How can a small protein cover a helical surface where leucines, alanines and aromatic rings lie among acidic and basic side chains? It has to shield the nonpolar groups from water while leaving each nearby charge either a partner or access to solvent. This is the problem posed by a site on 40S ribosomal protein S12 from Streptophyta, approached here with a 63-residue minibinder.

Target sequence: MAAEDGVVPVETPTPTPAPPALGEPMDTMTALQLVLRKSLAHGGLVRGLHEAAKVIEKHAAQLCVLAEDCNQPDYQKLVKALCADHNVSLITVPSAKTLGEWAGLCKIDSEGKARKVVGCSCLVVKDYGEESEGLHIVQEYVKAN

Starting binder: SHYTVEEVIRMADDFLRRYEHRVSPRTIDSVRSFLRLLKRERDEGYRRVIARYIARLIERALQ

Computed backbone of the complex, before any changes:
Amino acid sequence: MAAEDGVVPVETPTPTPAPPALGEPMDTMTALQLVLRKSLAHGGLVRGLHEAAKVIEKHAAQLCVLAEDCNQPDYQKLVKALCADHNVSLITVPSAKTLGEWAGLCKIDSEGKARKVVGCSCLVVKDYGEESEGLHIVQEYVKAN
Amino acid sequence: SHYTVEEVIRMADDFLRRYEHRVSPRTIDSVRSFLRLLKRERDEGYRRVIARYIARLIERALQ
């Protein structure tokens, strides 16, 4: 679904998630994308397995998001272990390409689709920024798991 | 406890030599993996993160 005029890319652009159908609750992956988008815009998003480990150990992480298709299993294993030790909520997604898009490691074309995506194996939220419906959904999800 | 990175490397090498068959394979694999990572890593701050976690793994395994 292409973005409307109000979502024309700016510096550090990310794809705009599809709006939920009328009357349906926002799904968890869409909620996560919006949370990460707001965190990125607020300057609260950290990228990379290396930086994630530092942030988590310093008790500055509120949420960690890992890609399941990561090609650096030793680094991924360390981040998972640090999350468990420091009680940092962890969500996994299937693809590093998806995380790269959500972190703005891409170009957005005229249809609002991501192009030239650089994969990202890990994102950490230090600061969620503004509260949102998406944030409440993500927080409920991590509490349930 | 505060171990230097060099002390942790020696601890981990000694631990792997002495305990490989007396501690769970999962723990041994973890120590081995993180020790490889530590030896490759050049950023001192990140090296200390890795080293502190290795030390915790060894401490848990020997309790």
């Amino acid at each position: 679904m292409a973005a409307e005029d109000g979502v024309v890319p700016v510096e550090t652009p990310t794809p705009t998630p599809a709006p939920p159908a009328l009357g349906e609750p926002m799904d968890t992956m869409t909620a996560l994308q919006l949370v990460l988008r707001k965190s990125l815009a607020h300057g609260g998003l950290v990228r990379g397995l290396h930086e994630a480990a530092k942030v988590i150990e310093k008790h500055a992480a509120q949420l960690c998001v890992l890609a399941e298709d990561c090609n650096q299993p030793d680094y991924q294993k360390l981040v998972k272990a640090l999350c468990a030790d420091h009680n940092v909520s962890l969500i996994t997604v299937p693809s590093a390409k998806t995380l790269g898009e959500w972190a703005g490691l891409c170009k957005i074309d005229s249809e609002g689709k991501a192009r030239k995506v650089v994969g990202c194996s890990c994102l950490v939220v230090k600061d969620y920024g503004e509260e949102s419906e998406g944030l409440h959904i993500v927080q409920e999800y991590v509490k349930a798991n | 406890s505060h171990y230097t990175v060099e002390e942790v490397i020696r601890m981990a090498d000694d631990f792997l030599r002495r305990y490989e068959h007396r501690v769970s394979p999962r723990t041994i694999d973890s120590v081995r993996s993180f020790l490889r990572l530590l030896k490759r890593e050049r950023d001192e701050g990140y090296r200390r993160v890795i080293a502190r976690y290795i030390a915790r793994l060894i401490e848990r395994a020997l309790q």

All structures and changes in binding described here come from computation, and none has been measured. Each mutant is made from the running best, initially the starting binder, and compared with it. Mutations are always in the binder.

## Mutant 1

What does F34W do in helix 2?

Prediction: It is strongly deleterious. Binder F34 rests against target K77 and L78, and with tryptophan no reliable complex emerges. The larger double ring may not fit against these side chains.

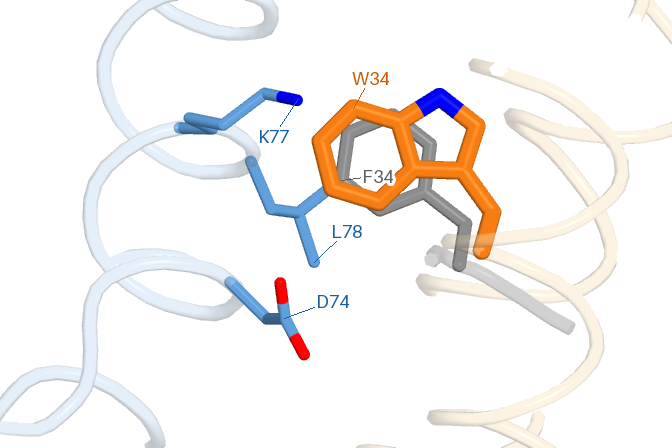
F34W beside target D74, K77 and L78, with the old side chain in gray, the new one in orange and target residues in blue. In every panel, a dashed line is a polar contact in that particular model; some don't hold up in repeat predictions, and the text doesn't count them.

## Mutant 2

How does S1N+G45L fare?

Prediction: The pair is strongly deleterious. Binder S1, in a loop, has no stable target contact, while G45 in helix 3 only grazes target K54. The mutant has no dependable binding arrangement. Leucine may crowd a spot where glycine leaves room, but neither mutation is tested alone.

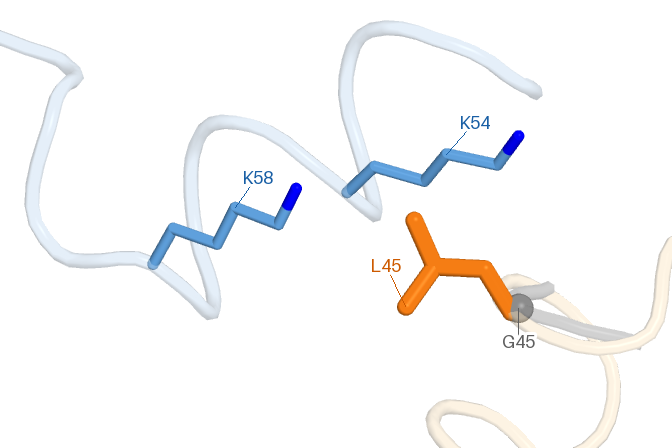
G45L overlaid on the earlier design's pose, near target K54 and K58.

## Mutant 3

What follows from Y53N in helix 3?

Prediction: This mutation is beneficial, and the mutant becomes the running best. Binder Y53 lies against target L78 and A81, whereas asparagine keeps only the L78 contact. Elsewhere, binder S33 gains a hydrogen bond to target D74, and binder V49 reaches target L82. The smaller side chain may let the helices settle more favorably.

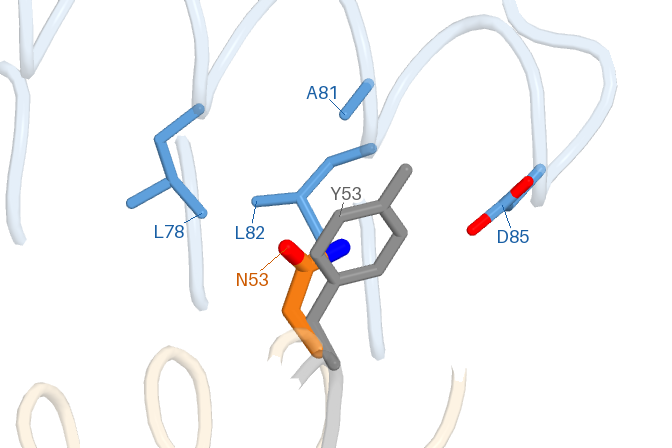
Y53N with target L78, A81, L82 and D85.

## Mutant 4

What is the effect of F34D+G45L?

Prediction: The effect is strongly deleterious. Binder F34 covers target K77, L78 and A81, and binder G45 brushes target K54; the mutant cannot be placed with confidence. Aspartate could pair with lysine but is a poor cover for nonpolar surface. G45L also appears in mutant 2, so the loss cannot be assigned to F34D alone.

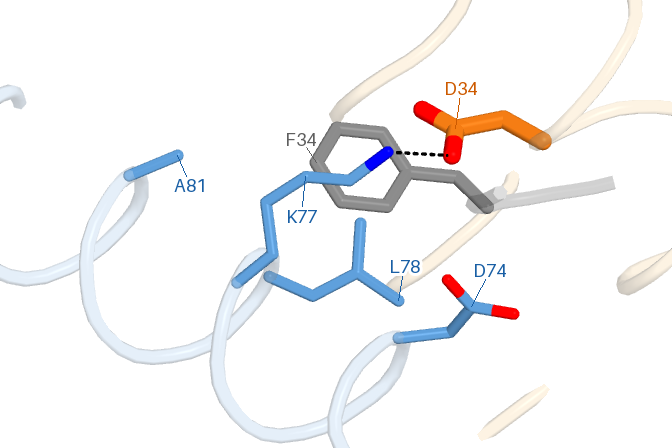
F34D among target D74, K77, L78 and A81.

## Mutant 5

Does S33N in helix 2 alter predicted binding?

Prediction: Yes, it is strongly deleterious. Serine hydrogen-bonds to target D74, while asparagine merely skims target K77. Binder R40 gains a salt bridge to target D74, but binder L37 and V49 lose their packing on target L78 and L82, respectively. The longer amide seems unable to replace the short hydroxyl without shifting the interface.

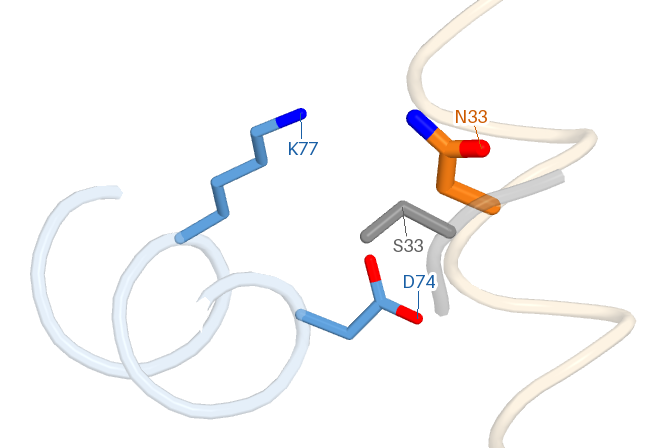
S33N next to target D74 and K77.

## Mutant 6

What happens with E41L+V49K?

Prediction: Together they are strongly deleterious. In the binder's loop, E41 hydrogen-bonds to target H50, and in helix 3, V49 nestles against target A53, K54, E57 and L82. No convincing complex remains. Leucine cannot form that hydrogen bond, and lysine brings length and charge to a packed position; either could be responsible.

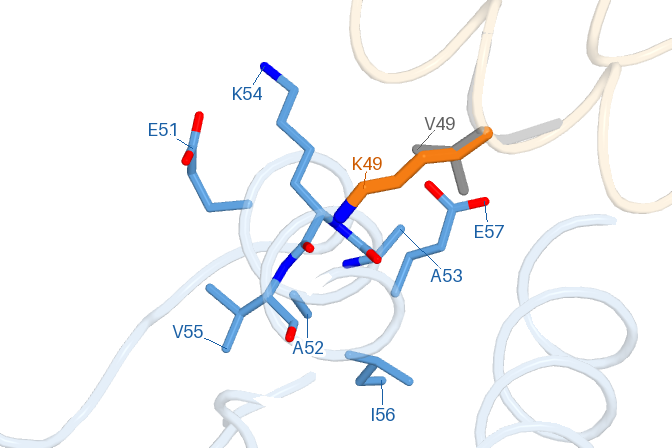
V49K overlaid on the earlier design's pose, near target A53, K54 and E57.

## Mutant 7

How does the binder respond to F34I+Y46L?

Prediction: The combination is deleterious. Binder I34 retains target K77 and L78 but misses A81. In helix 3, binder Y46 spans target L49, H50, A53 and L78, whereas leucine meets only H50 and K54. Binder E41 loses its bond to target H50 and binder V49 leaves target A53 and K54, although binder R56 gains contact with target D85. Smaller aliphatic groups probably cover less surface than the rings, but their separate effects are unknown.

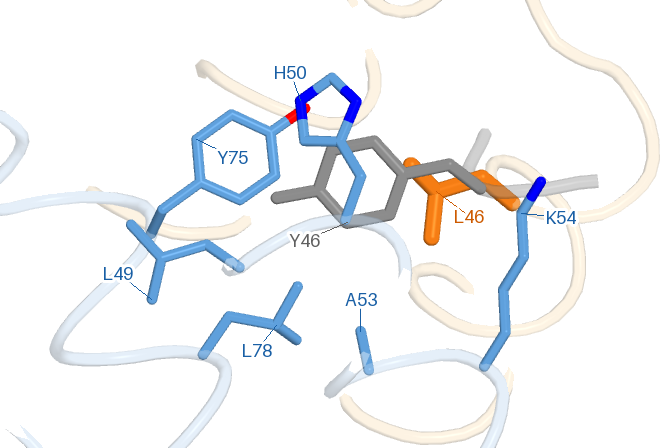
Y46L with target L49, H50, A53, K54, Y75 and L78.

## Mutant 8

Where does F34Y+I50V rank?

Prediction: It is beneficial, and both mutations join Y53N in the running best. Binder Y34 keeps the ring on target K77 and L78 while giving up A81. Binder V50, in helix 3, touches target L78 more lightly than isoleucine does. Binder S33 now rests on target K77, and binder V49 loses target L82. The gain may reflect an easier fit, though this pair alone cannot show which mutation supplies it.

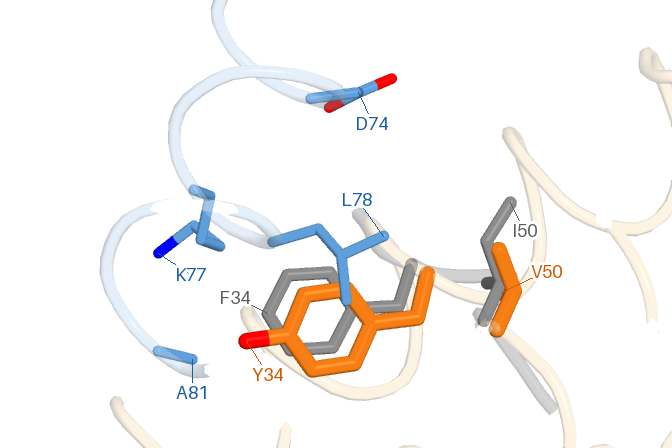
F34Y+I50V beside target D74, K77, L78 and A81.

## Mutant 9

What comes of V49Q+R52N in helix 3?

Prediction: This pair is strongly deleterious. Binder V49 sits against target A53, K54 and E57, and binder R52 forms a salt bridge with that same glutamate. With two neutral amides, the binder finds no clear placement. Lost nonpolar packing, lost charge pairing or both could explain this.

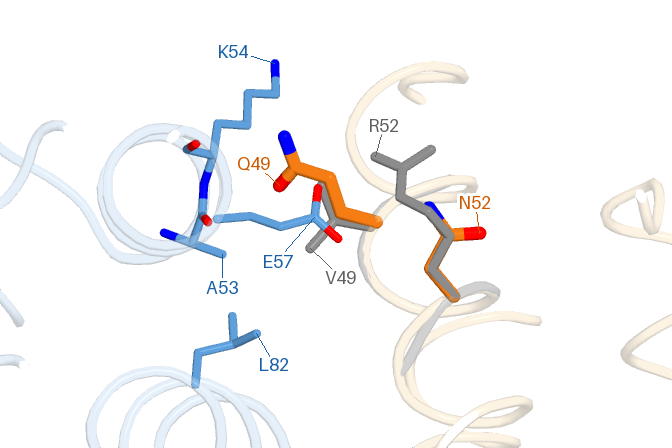
V49Q+R52N overlaid on the earlier design's pose, with target A53, K54, E57 and L82.

## Mutant 10

What if N53Y restores the starting tyrosine?

Prediction: The reversal is strongly deleterious. The ring adds target A81 to its L78 contact, and binder R52 gains packing on target E57. However, helix 2 loses the contacts of S33 with target K77 and L37 with target L78, plus the salt bridge from R36 to target D74. Binder D43 also approaches the like-charged target E51. As mutant 3 suggests, bulk here may disturb the fit elsewhere.

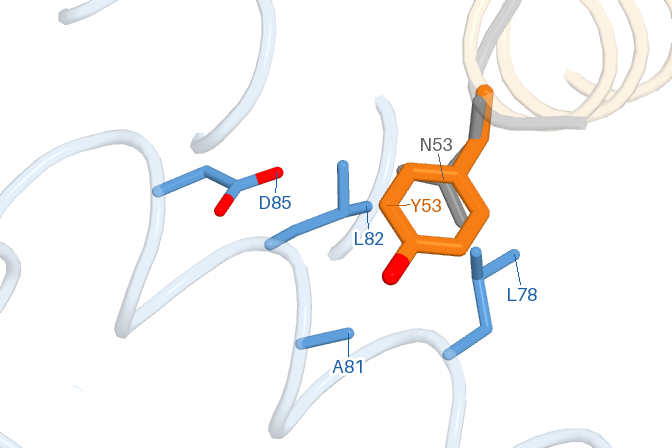
N53Y near target L78, A81, L82 and D85.

## Mutant 11

How does L37Y in helix 2 compare?

Prediction: Tyrosine is strongly deleterious here. Binder L37 fits against target D74, Y75 and L78, and the mutant yields no trustworthy complex. The space may be too tight for a long, rigid aromatic group.

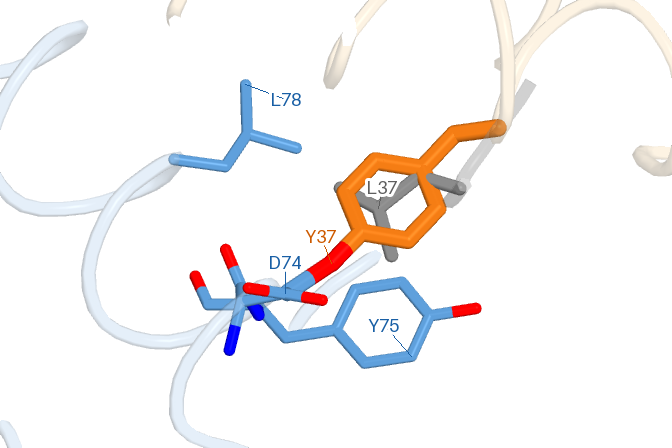
L37Y among target D74, Y75 and L78.

## Mutant 12

What does S30E change in helix 2?

Prediction: The mutation is deleterious. Serine and glutamate both make only glancing contact with target K77, and no salt bridge appears despite the opposite charges. The contacts do not explain the decline.

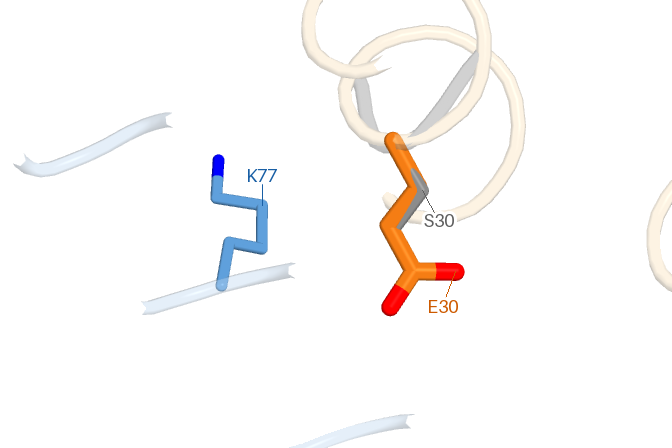
S30E beside target K77.

## Mutant 13

What happens when L37A shortens the leucine?

Prediction: The result is strongly deleterious. Leucine's packing against target D74, Y75 and L78 gives way to an uncertain binding arrangement. A lone methyl group probably leaves too much of this patch uncovered.

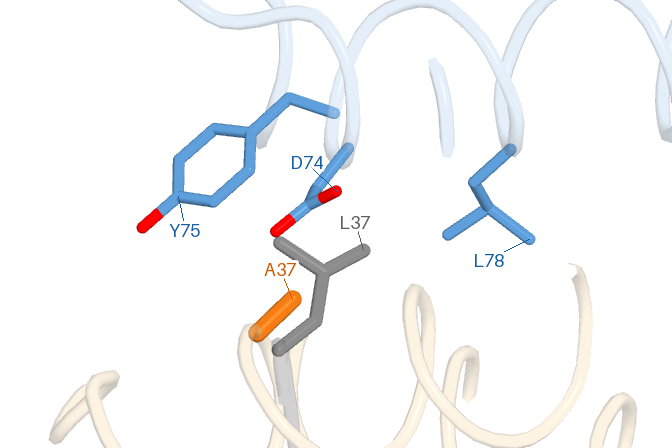
L37A with target D74, Y75 and L78.

## Mutant 14

How does the loop mutation D43F fare?

Prediction: It is strongly deleterious. Binder D43 forms a salt bridge with target K54, and the mutant has no well-defined position on the target. Phenylalanine removes the complementary charge and may be awkward to accommodate in this polar setting.

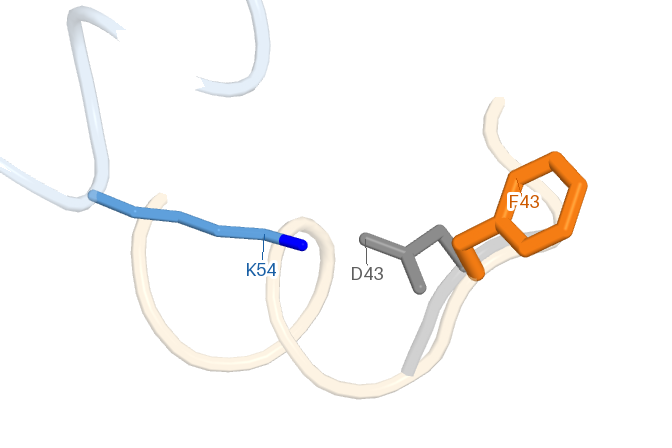
D43F overlaid on the earlier design's pose, beside target K54.

## Mutant 15

What is the outcome of L37V?

Prediction: Valine is about neutral, and the running best keeps leucine. Binder V37 holds on to target D74 and Y75 but no longer reaches L78, while binder R40 gains a hydrogen bond to target Y75. Taken with alanine and tyrosine, this suggests that the position suits a medium-sized, branched nonpolar side chain.

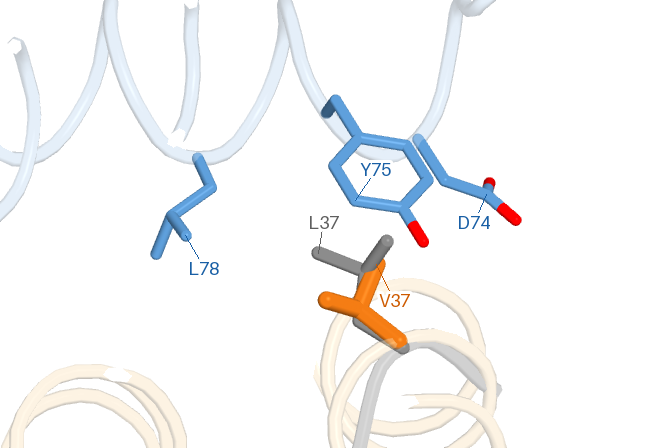
L37V next to target D74, Y75 and L78.

## Mutant 16

What does E41I+V49Y do to the interface?

Prediction: The two together are strongly deleterious. Binder E41 both hydrogen-bonds to and lies against target H50 and Y75, while binder V49 contacts target A53, K54 and E57. The mutant lacks a credible bound arrangement. Isoleucine cannot supply those bonds and tyrosine may crowd the target helix, but, as in mutant 6, the effects cannot be separated.

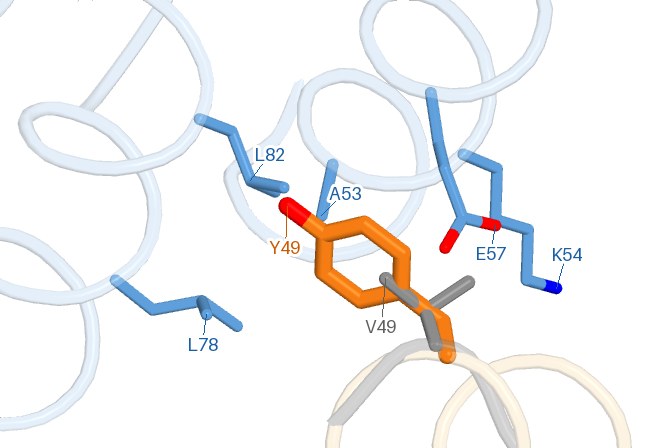
V49Y overlaid on the earlier design's pose, near target A53, K54, E57, L78 and L82.

## Mutant 17

What if V50I brings back the original isoleucine?

Prediction: This reversal is deleterious. Both side chains only graze target L78, and binder V49 regains target L82, so the contacts offer no clear cause. Because binder Y34 stays in place, the comparison does show that valine is favored in its own right in this background.

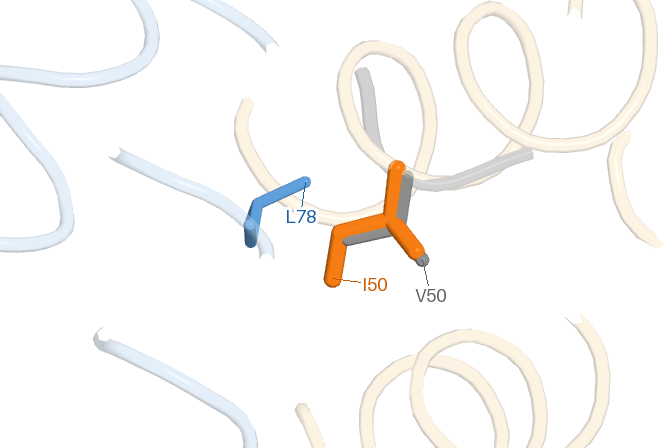
V50I beside target L78.

## Mutant 18

How does L37Y+R40P affect the design?

Prediction: The pair is strongly deleterious. Binder L37 covers target D74, Y75 and L78, and binder R40 forms a salt bridge with target D74; the mutant gives no reliable complex. Proline removes that charge and may distort helix 2, but L37Y is already very costly alone, so proline's share is unknown.

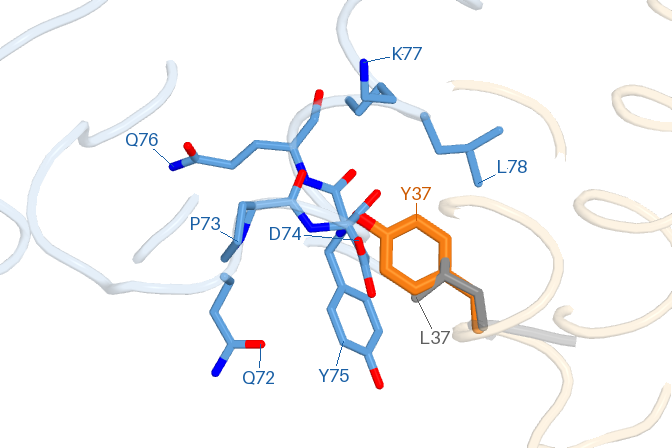
L37Y overlaid on the earlier design's pose, with target residues including D74, Y75 and L78.

## The overall best

Mutant 8 ranks highest, carrying F34Y+I50V+Y53N relative to the starting binder. Together these mutations are predicted to be strongly beneficial, and the interface is modelled with confidence.

Final sequence: SHYTVEEVIRMADDFLRRYEHRVSPRTIDSVRSYLRLLKRERDEGYRRVVARNIARLIERALQ

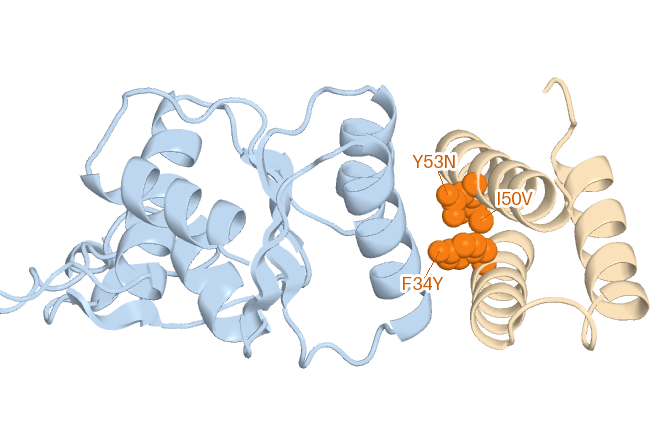
The whole final complex, with the target in pale blue, the binder in pale orange and the side chains changed by F34Y+I50V+Y53N as orange spheres.

## What does this target want from a binder?

The predictions favor a nonpolar center of carefully matched size. Aromatic rings at binder positions 34 and 46 share target L78, with Y34 also covering target K77 and Y46 reaching target H50, A53 and Y75. Binder position 37 suits leucine or valine against target D74 and Y75, and binder V49 covers target A53, K54 and E57. Compact residues are preferred nearby in the binder: serine at 33, bonded to target D74, valine at 50 and asparagine at 53.

Around this center, the favored design pairs binder R36 and R40 with target D74, binder D43 with target K54, binder R52 with target E57, and binder R60 with target D85. Binder E41 hydrogen-bonds to target H50 and Y75. Of these charged positions, only 43 is tested alone.

In the binder, the predictions argue against tryptophan at 34, tyrosine at 37 or 53, alanine at 37, asparagine at 33, phenylalanine at 43 and, less severely, glutamate at 30 or isoleucine at 50. Replacing binder E41, G45, Y46, V49 or R52 also looks risky, though that evidence comes only from paired mutations. An added local contact is not enough on this surface: the favored side chains appear to be those that let helices 2 and 3 sit well on the target together.